The target is a bacterial ATP-binding protein, or possibly one domain of it. Its binding site combines an exposed β-strand with neighbouring loops and a helical face.

Target sequence: MIQIFGNFLETLFNKDNLEKAQVFGDYVERPQQDEHLTLGFSPSAIPIKKRWRNNGLSADYIANYLATFFPIQASEPDAMDKLAEMKSAVSYIANELLENSMKYADATALYPITLHTQIENNKIRLFVDNSILASQAENFQLFIKELLNSDPDELFIRKLEENAEDENTSSSGLGFLTMINDYSAKLGWKFDIVQKDSPVMTVTTMVELAV

Starting minibinder, 94 residues: DDDDDDDNRIVINEDRGPPFFELLNDDGDVFFWVDHHPNPDGLAALLAQALEFALELLRALDDDDDDDDDDDDYRGRYDDRHGRRRRRRRRRRR

Modelled complex:
């Protein structure tokens, strides 16, 4: 139905919308020159959802790599514990971000999933960029608005009860709430439309940790 | 050997140009890559970590392929010269 898709098509071809992105939460634009580690997954040869089950390995590698930029200072009384906490947080967050990106990626878009890392002063930021179907983007934005307007502890319990009543319910919201509740992370999202031969909607999810 | 076309490969680019290393399928298409900002004090350690990481990924991917082949269960004859077999799918192996 043309009007069912009219809003989406108008967004894709509207000149102002093609040049503007929708931003949510604490999103910070990614400086091109500050990236420290980038991982990429191309679906062109192998469907990512079918073959990639090893996000834990990638997450641990990211955590170990980033740890090399925070040398242990012998004068700090808890330097080893802080480093271990940072590595655990980064590994959990990277794993959740990669799993979410592969769950929501639009396989028909043939758009790569990328994870970028940034270190700025005493902050670590992870950015994951993936394609997303327009209908799933709309639902994700509803969840983002709920997350940003709720008490994270109360929302976590409500989502946990929903998952227990429906074993097929996704637990993606629990991951974001865990990042906030257990790691004090700041979250941000940027939805964009990338023009190639066929327009693709994308979402970049940002997670920021204070080190 | 002349394995089936299912084997994945790793390419390491020791130059500082991206990507730092890539995993390729048997058609030569890149499906995973890593790019590092070089850490001048730890370049050799980063290469060792990246290689270990890539080898673990390749092992894990091979295990997942074996799971997809488990429908090929025949107990009747000891022998599995199925050649093709399929059963149903090709080797998935092709």
């Amino acid at each position: 139905m043309i009007q069912i898709f009219g809003n989406f098509l108008e967004t894709l071809f509207n000149k102002d919308n093609l040049e503007k992105a929708q931003v949510f939460g604490d999103y910070v634009e990614r400086p091109q020159q500050d990236e420290h580690l980038t991982l990429g997954f191309s679906p062109s040869a192998i469907p990512i959802k079918k073959r990639w089950r090893n996000n834990g390995l990638s997450a641990d590698y990211i955590a170990n790599y980033l740890a090399t930029f925070f040398p242990i200072q012998a004068s700090e009384p808890d330097a080893m514990d802080k480093l271990a906490e940072m590595k655990s947080a980064v590994s959990y967050i990277a794993n959740e971000l990669l799993e979410n990106s592969m769950k929501y990626a639009d396989a028909t878009a043939l758009y790569p999933i990328t994870l970028h890392t940034q270190i700025e002063n005493n902050k670590i930021r992870l950015f994951v960029d993936n394609s997303i179907l327009a209908s799933q983007a709309e639902n994700f934005q509803l969840f983002i608005k709920e997350l940003l307007n709720s008490d994270p502890d109360e929302l976590f319990i409500r989502k946990l009860e929903e998952n227990a009543e429906d074993e097929n319910t996704s637990s993606s919201g629990l991951g974001f709430l865990t990042m906030i509740n257990d790691y004090s992370a700041k979250l941000g999202w940027k939805f964009d439309i990338v023009q190639k031969d066929s327009p693709v909607m994308t979402v970049t999810t940002m997670v920021e940790l204070a080190v | 050997d002349d394995d089936d076309d299912d084997d994945n490969r790793i390419v390491i680019n020791e130059d500082r140009g991206p990507p730092f290393f890539e995993l390729l399928n048997d058609d030569g298409d890149v499906f995973f890559w890593v790019d590092h900002h070089p850490n001048p004090d730890g370049l050799a350690a980063l290469l060792a970590q990246a290689l270990e990481f890539a080898l673990e990924l390749l092992r894990a991917l091979d295990d997942d392929d074996d799971d997809d082949d488990d429908d090929d269960d025949y107990r009747g004859r000891y022998d599995d010269r199925h050649g093709r077999r399929r059963r149903r799918r090709r080797r998935r192996r092709r």

At the start, the binder's third strand, F31 to H37, paired with the target between H36 and S42, while its first helix lay against target W52, L57, Y61 and Y65. All structures and effects described here come from comparing computed models, not from measurements. Each round made substitutions in the parent, the best binder so far.

Round 1 combined A50→R, E56→I and L57→V, and was expected to reduce affinity. In the parent, A50 rested against target Y61, E56 against target L57, and binder L57 against target W52, N54 and L57. The variant could not be placed reliably. A long, charged arginine may have crowded the tyrosine, but any of the three could be responsible. The parent was kept.

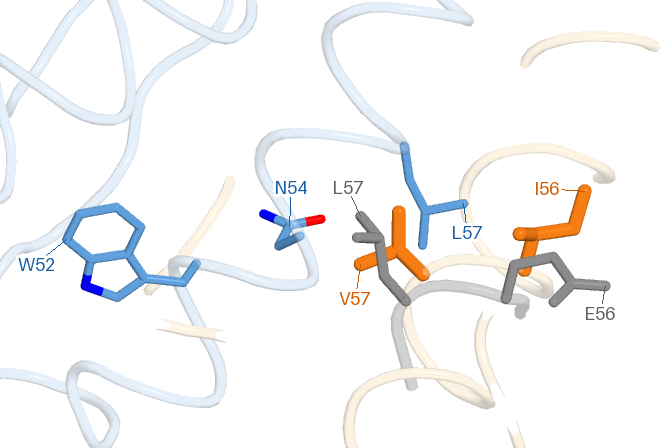
L57→V and E56→I near target W52, N54 and L57, with old side chains gray, new ones orange and target residues blue. Each close-up shows one of several predicted models, with close polar atoms joined by dashes; some don't hold up in repeat predictions, and the text doesn't count them.

In round 2, F31→A with F53→Y left predicted affinity about the same. Alanine preserved the backbone hydrogen bond to target S42 and traded contact with target W52 for A45. Tyrosine kept the ring against target L57, S58 and Y61 and added a hydrogen bond to S58. The binder shifted, gaining and losing contacts elsewhere, and neither substitution was adopted.

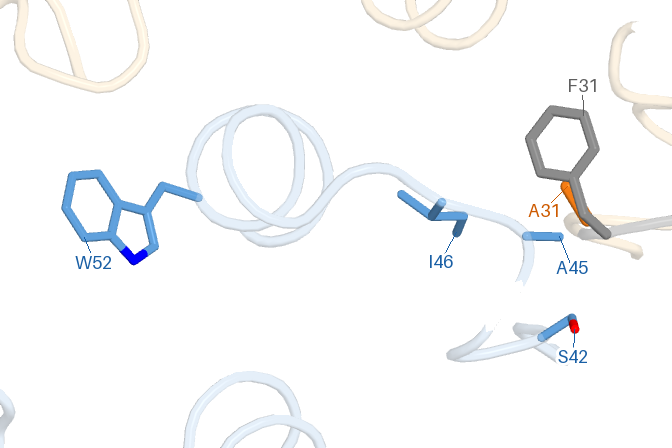
F31→A beside target S42, A45, I46 and W52.

Round 3 paired F32→M with F53→H, which was expected to reduce affinity, so both were dropped. The two phenylalanines had covered adjoining patches: target L39, F41 and W52 for F32, and L57, S58 and Y61 for F53. No dependable binding mode emerged. Flexible methionine and polar histidine may have filled these largely hydrophobic surfaces less well.

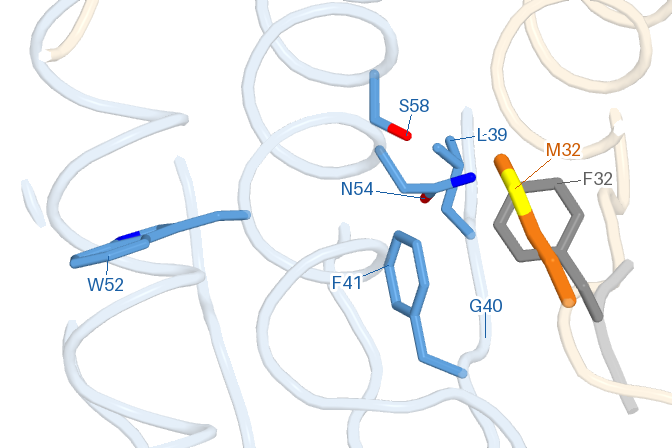
F32→M among target L39, G40, F41, W52, N54 and S58.

Affinity was predicted to hold steady with V30→S, D35→N and H37→L in round 4. Position 30 remained peripheral, and positions 35 and 37 kept their backbone bonds to target T38 and H36, as suits pairing that does not use side chains. New contacts from the leucine to target H36 and Y65 brought no net benefit, and the parent stayed.

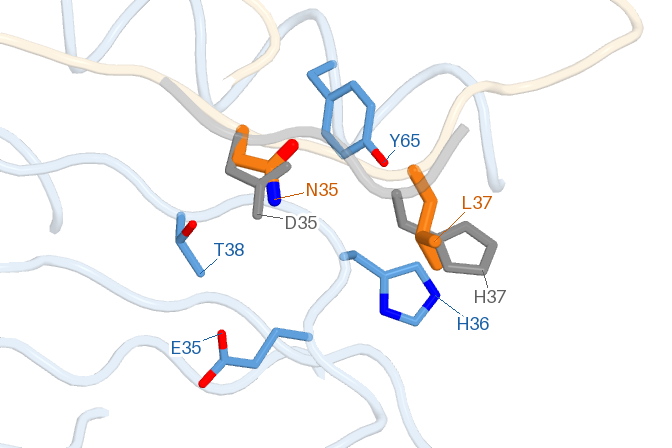
H37→L and D35→N near target E35, H36, T38 and Y65.

Round 5 introduced L57→I, D64→A and D65→E, with no appreciable change in expected affinity. Isoleucine retained target W52 and N54 but lost target L57. The salt bridges from D64 to target R53 and from D65 to target R51 both disappeared, suggesting that these loop charges contributed little. Nothing was carried forward.

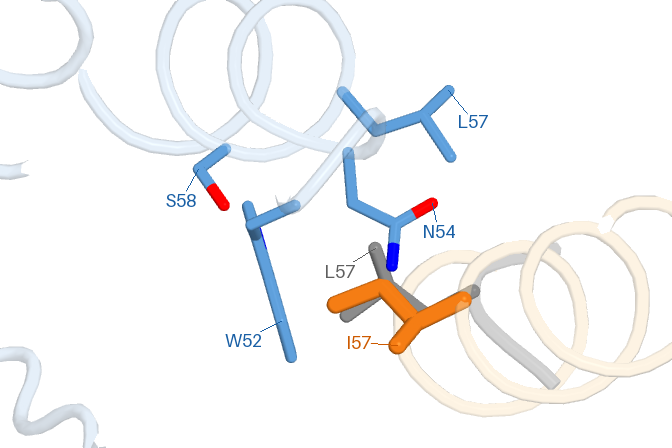
L57→I beside target W52, N54, L57 and S58.

The single substitution G42→L in round 6 was expected to enhance affinity. Glycine had made no lasting contact from this spot in the first helix, whereas leucine reached target T68 and F69. Binder L46 also met F69, and Q49 gained a hydrogen bond to T68. Leucine probably helped by covering nonpolar surface, and it also favors helices more than glycine does. This variant became the parent.

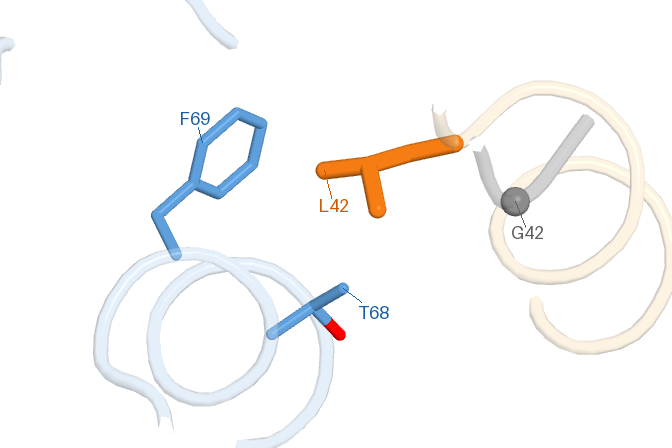
G42→L next to target T68 and F69.

Round 7, A60→M with R81→W, was expected to enhance affinity further, and both were kept. Alanine had only grazed the target's helix. Methionine lay along target K50, R53, N54 and L57, with a backbone hydrogen bond to K50. Its flexible, nonpolar chain suits the hydrocarbon stems of lysine and arginine. Position 81 had no persistent contact before or after, making M60 the likelier cause, although the binder also shifted.

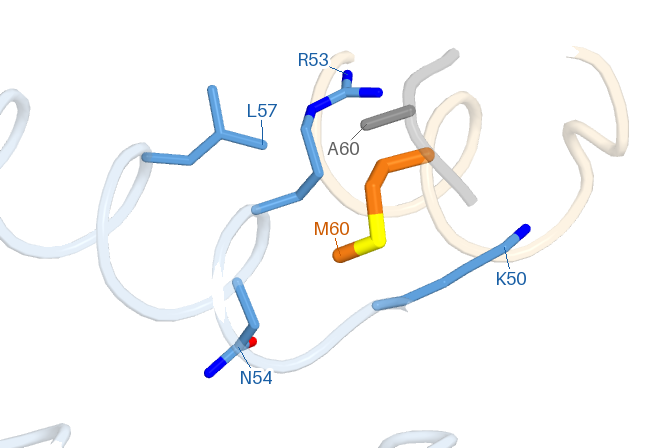
A60→M alongside target K50, R53, N54 and L57.

In round 8, R16→E, P38→A and L61→F together raised predicted affinity. Position 16 stayed off the interface, while A38 touched target F69, which proline had not. F61 kept the backbone bond to target K50 and added side-chain contact with target I46 and K50. Better nonpolar coverage at both ends of the site is a plausible reason, though the credit cannot be divided. All three entered the parent.

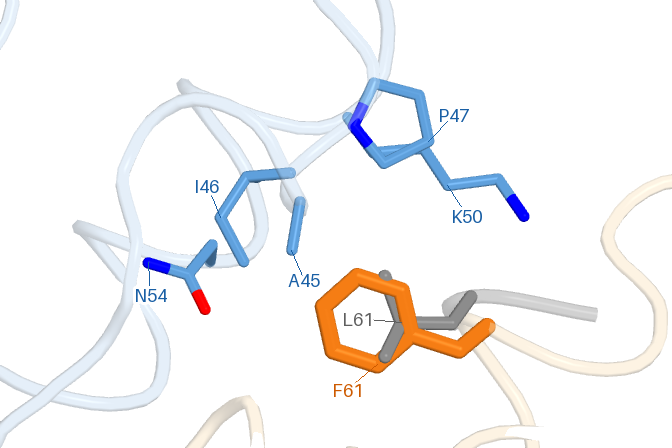
L61→F near target A45, I46, P47, K50 and N54.

Reduced affinity was expected from round 9, Q49→H with E56→L. Glutamine had hydrogen-bonded to target T68 and to the backbone of target N64 and Y65. Histidine kept only a contact with target Y61, perhaps because a rigid ring could not reach those partners. Position 56 still touched target L57, so the lost bonds seem the likelier explanation. The parent was retained.

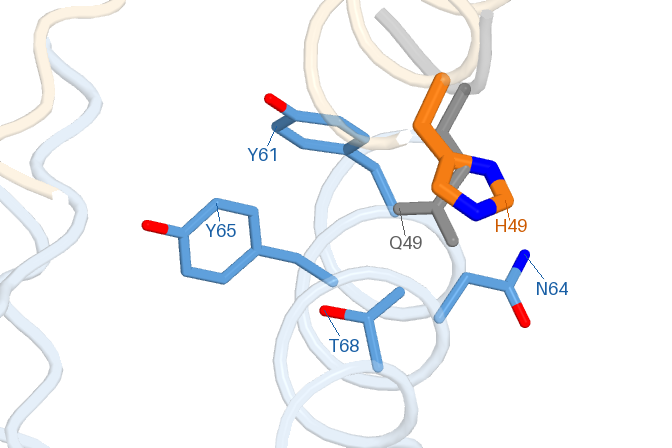
Q49→H beside target Y61, N64, Y65 and T68.

Round 10 tried E56→D and Y78→E, and predicted affinity was essentially unchanged. The shorter acid still touched target L57, and position 78 remained out of steady contact, so little at the interface distinguished them from the old residues. Neither was kept.

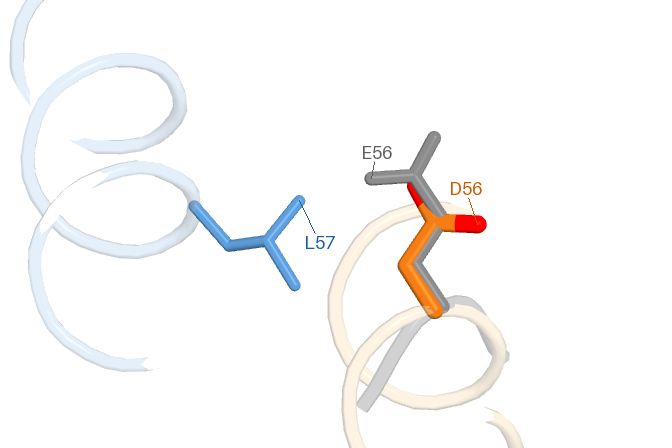
E56→D next to target L57.

F31→M, F53→Y and R94→I, in round 11, were expected to reduce affinity sharply and were discarded. Methionine reproduced the contacts of F31, and position 94 stayed off the interface. Y53 again bonded to target S58, but lost the contact F53 now made with target L39. As the binder moved, contacts with target N64, Y65 and F69 also went. Tyrosine had been tolerated in round 2, so any cost probably depended on its surroundings.

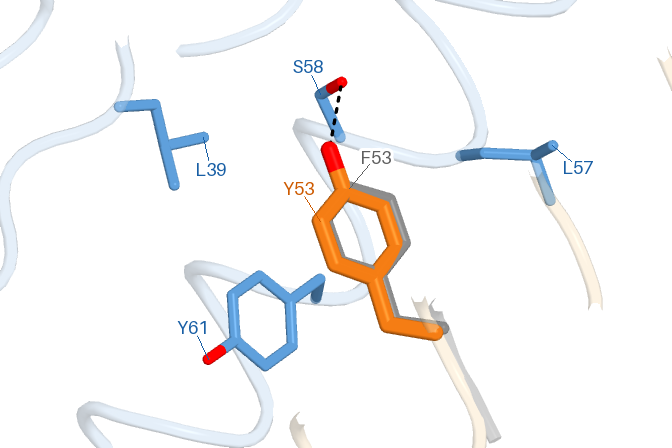
F53→Y among target L39, L57, S58 and Y61.

Round 12 changed the end of the binder's strand with H36→L and H37→K, and was expected to enhance affinity. Leucine gave up a hydrogen bond to target Y65 but stayed against target L37 and Y65, a fitting place for a nonpolar group. Lysine kept the pairing with target H36 and reached target D34, where its positive charge may have helped. Binder D35 and N39 gained hydrogen bonds to target H36 and E35, while A38 lost target F69 and L42 lost target T68. The pair was adopted.

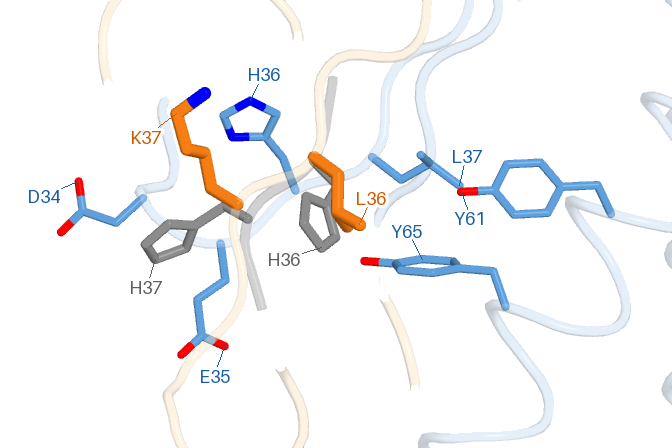
H36→L and H37→K near target D34, E35, H36, L37, Y61 and Y65.

With F31→P and D70→V, round 13 lowered expected affinity, and the parent stood. Position 70 had no stable contact either way. Proline kept a backbone bond to target S42 and contact with target A45, so the local contacts did not explain the result. Its constrained backbone may have strained the strand, since the binder shifted and lost contacts with target P47, L57 and Y61.

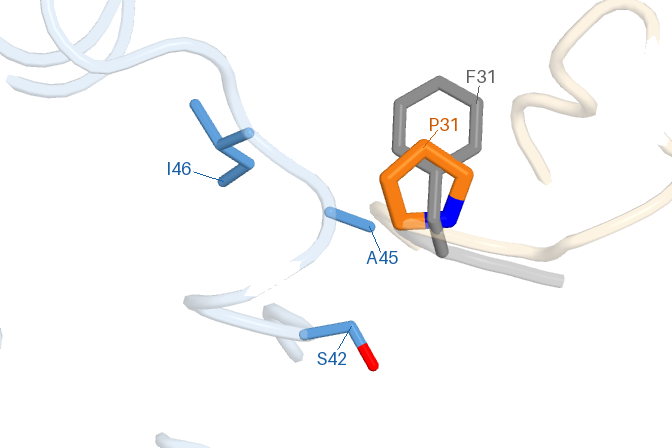
F31→P beside target S42, A45 and I46.

Round 14 brought Q49→N, F53→L and F61→P, and a large reduction in affinity was expected. The shorter asparagine lost the bonds to target N64 and T68, and leucine no longer reached target S58. Proline, a poor helix residue, merely brushed target K50 where phenylalanine had covered target I46, P47 and N54. Each loss could have contributed, and all three were rejected.

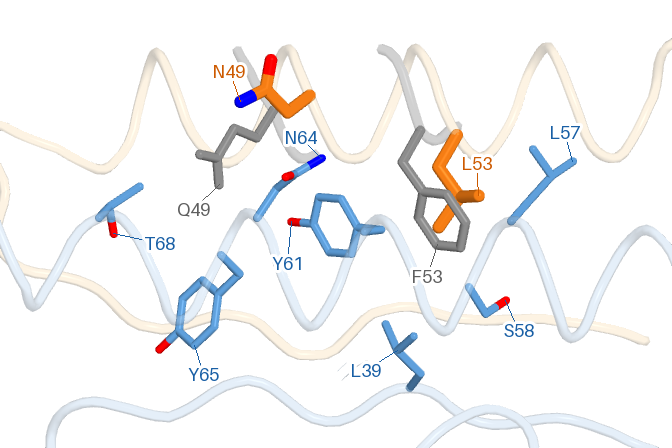
F53→L and Q49→N near target L39, L57, S58, Y61, N64, Y65 and T68.

V34→K with M60→F in round 15 was expected to reduce affinity severely, and neither was kept. V34 had rested against target Y61, and M60 along the target's helix from K50 to L57. The variant had no trustworthy placement. Burying a charge beside Y61 or replacing a pliable chain with a rigid ring could each have spoiled the fit.

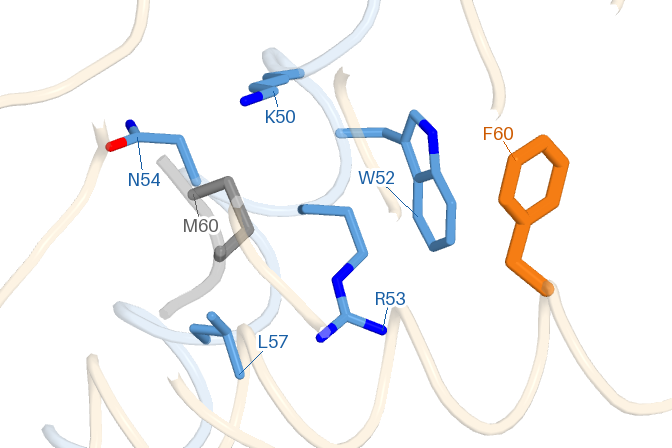
M60→F, with the variant overlaid on the parent's pose, near target K50, W52, R53, N54 and L57.

In round 16, F53→Y and F61→L were expected to reduce affinity. Tyrosine once more added its bond to target S58. Leucine touched target W52 instead of I46, P47 and N54, and both it and M60 lost their backbone bonds to target K50. This was consistent with the larger ring holding that end of the helix in place, although tyrosine may have shared the cost. The parent remained.

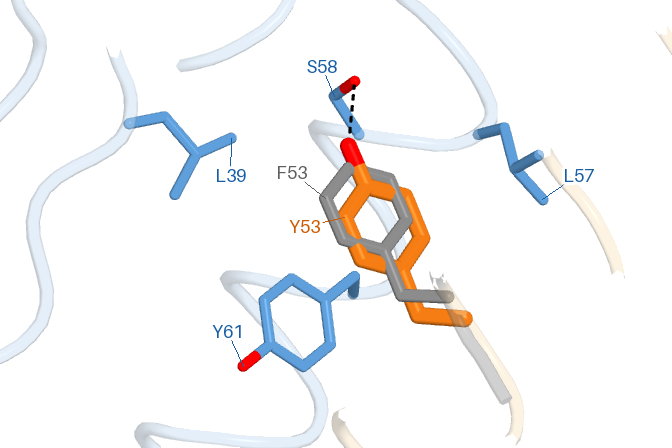
F53→Y beside target L39, L57, S58 and Y61.

The best design overall came from round 12 and carried R16→E, H36→L, H37→K, P38→A, G42→L, A60→M, L61→F and R81→W. Its interface was modelled with confidence, and its predicted affinity was far above that of the start.

Final sequence: DDDDDDDNRIVINEDEGPPFFELLNDDGDVFFWVDLKANPDLLAALLAQALEFALELLRMFDDDDDDDDDDDDYRGRYDDWHGRRRRRRRRRRR

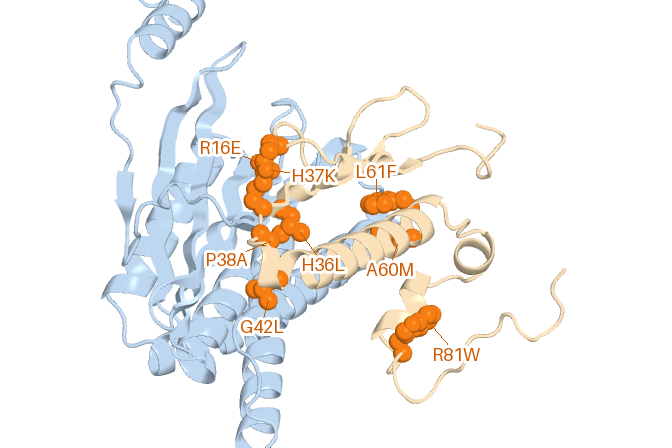
The final complex, with the target pale blue, the binder pale orange and side chains that differ from the start as orange spheres.

For this target, the predictions favored a binder strand paired with target H36, T38, G40 and S42. That strand carried aromatic F32 and W33 against target F41, nonpolar V34 and L36 against target Y61 and Y65, and K37 near the acidic target D34.

Along the binder's helix, they favored leucines at 42 and 46 to cover target F69, glutamine at 49 to bond with target N64 and T68, a small residue at 50, and phenylalanine at 53. Flexible methionine at 60 and aromatic phenylalanine at 61 completed the interface around target K50. G42→L was the only substitution tested alone, so the other preferences are less certain.

The predictions argued against proline at 31 or 61, positive charges at 34 or 50, a rigid ring at 60, and replacing F32 or Q49. Neither the extra hydrogen bond from tyrosine at 53 nor the loop salt bridges at 64 and 65 showed a predicted benefit.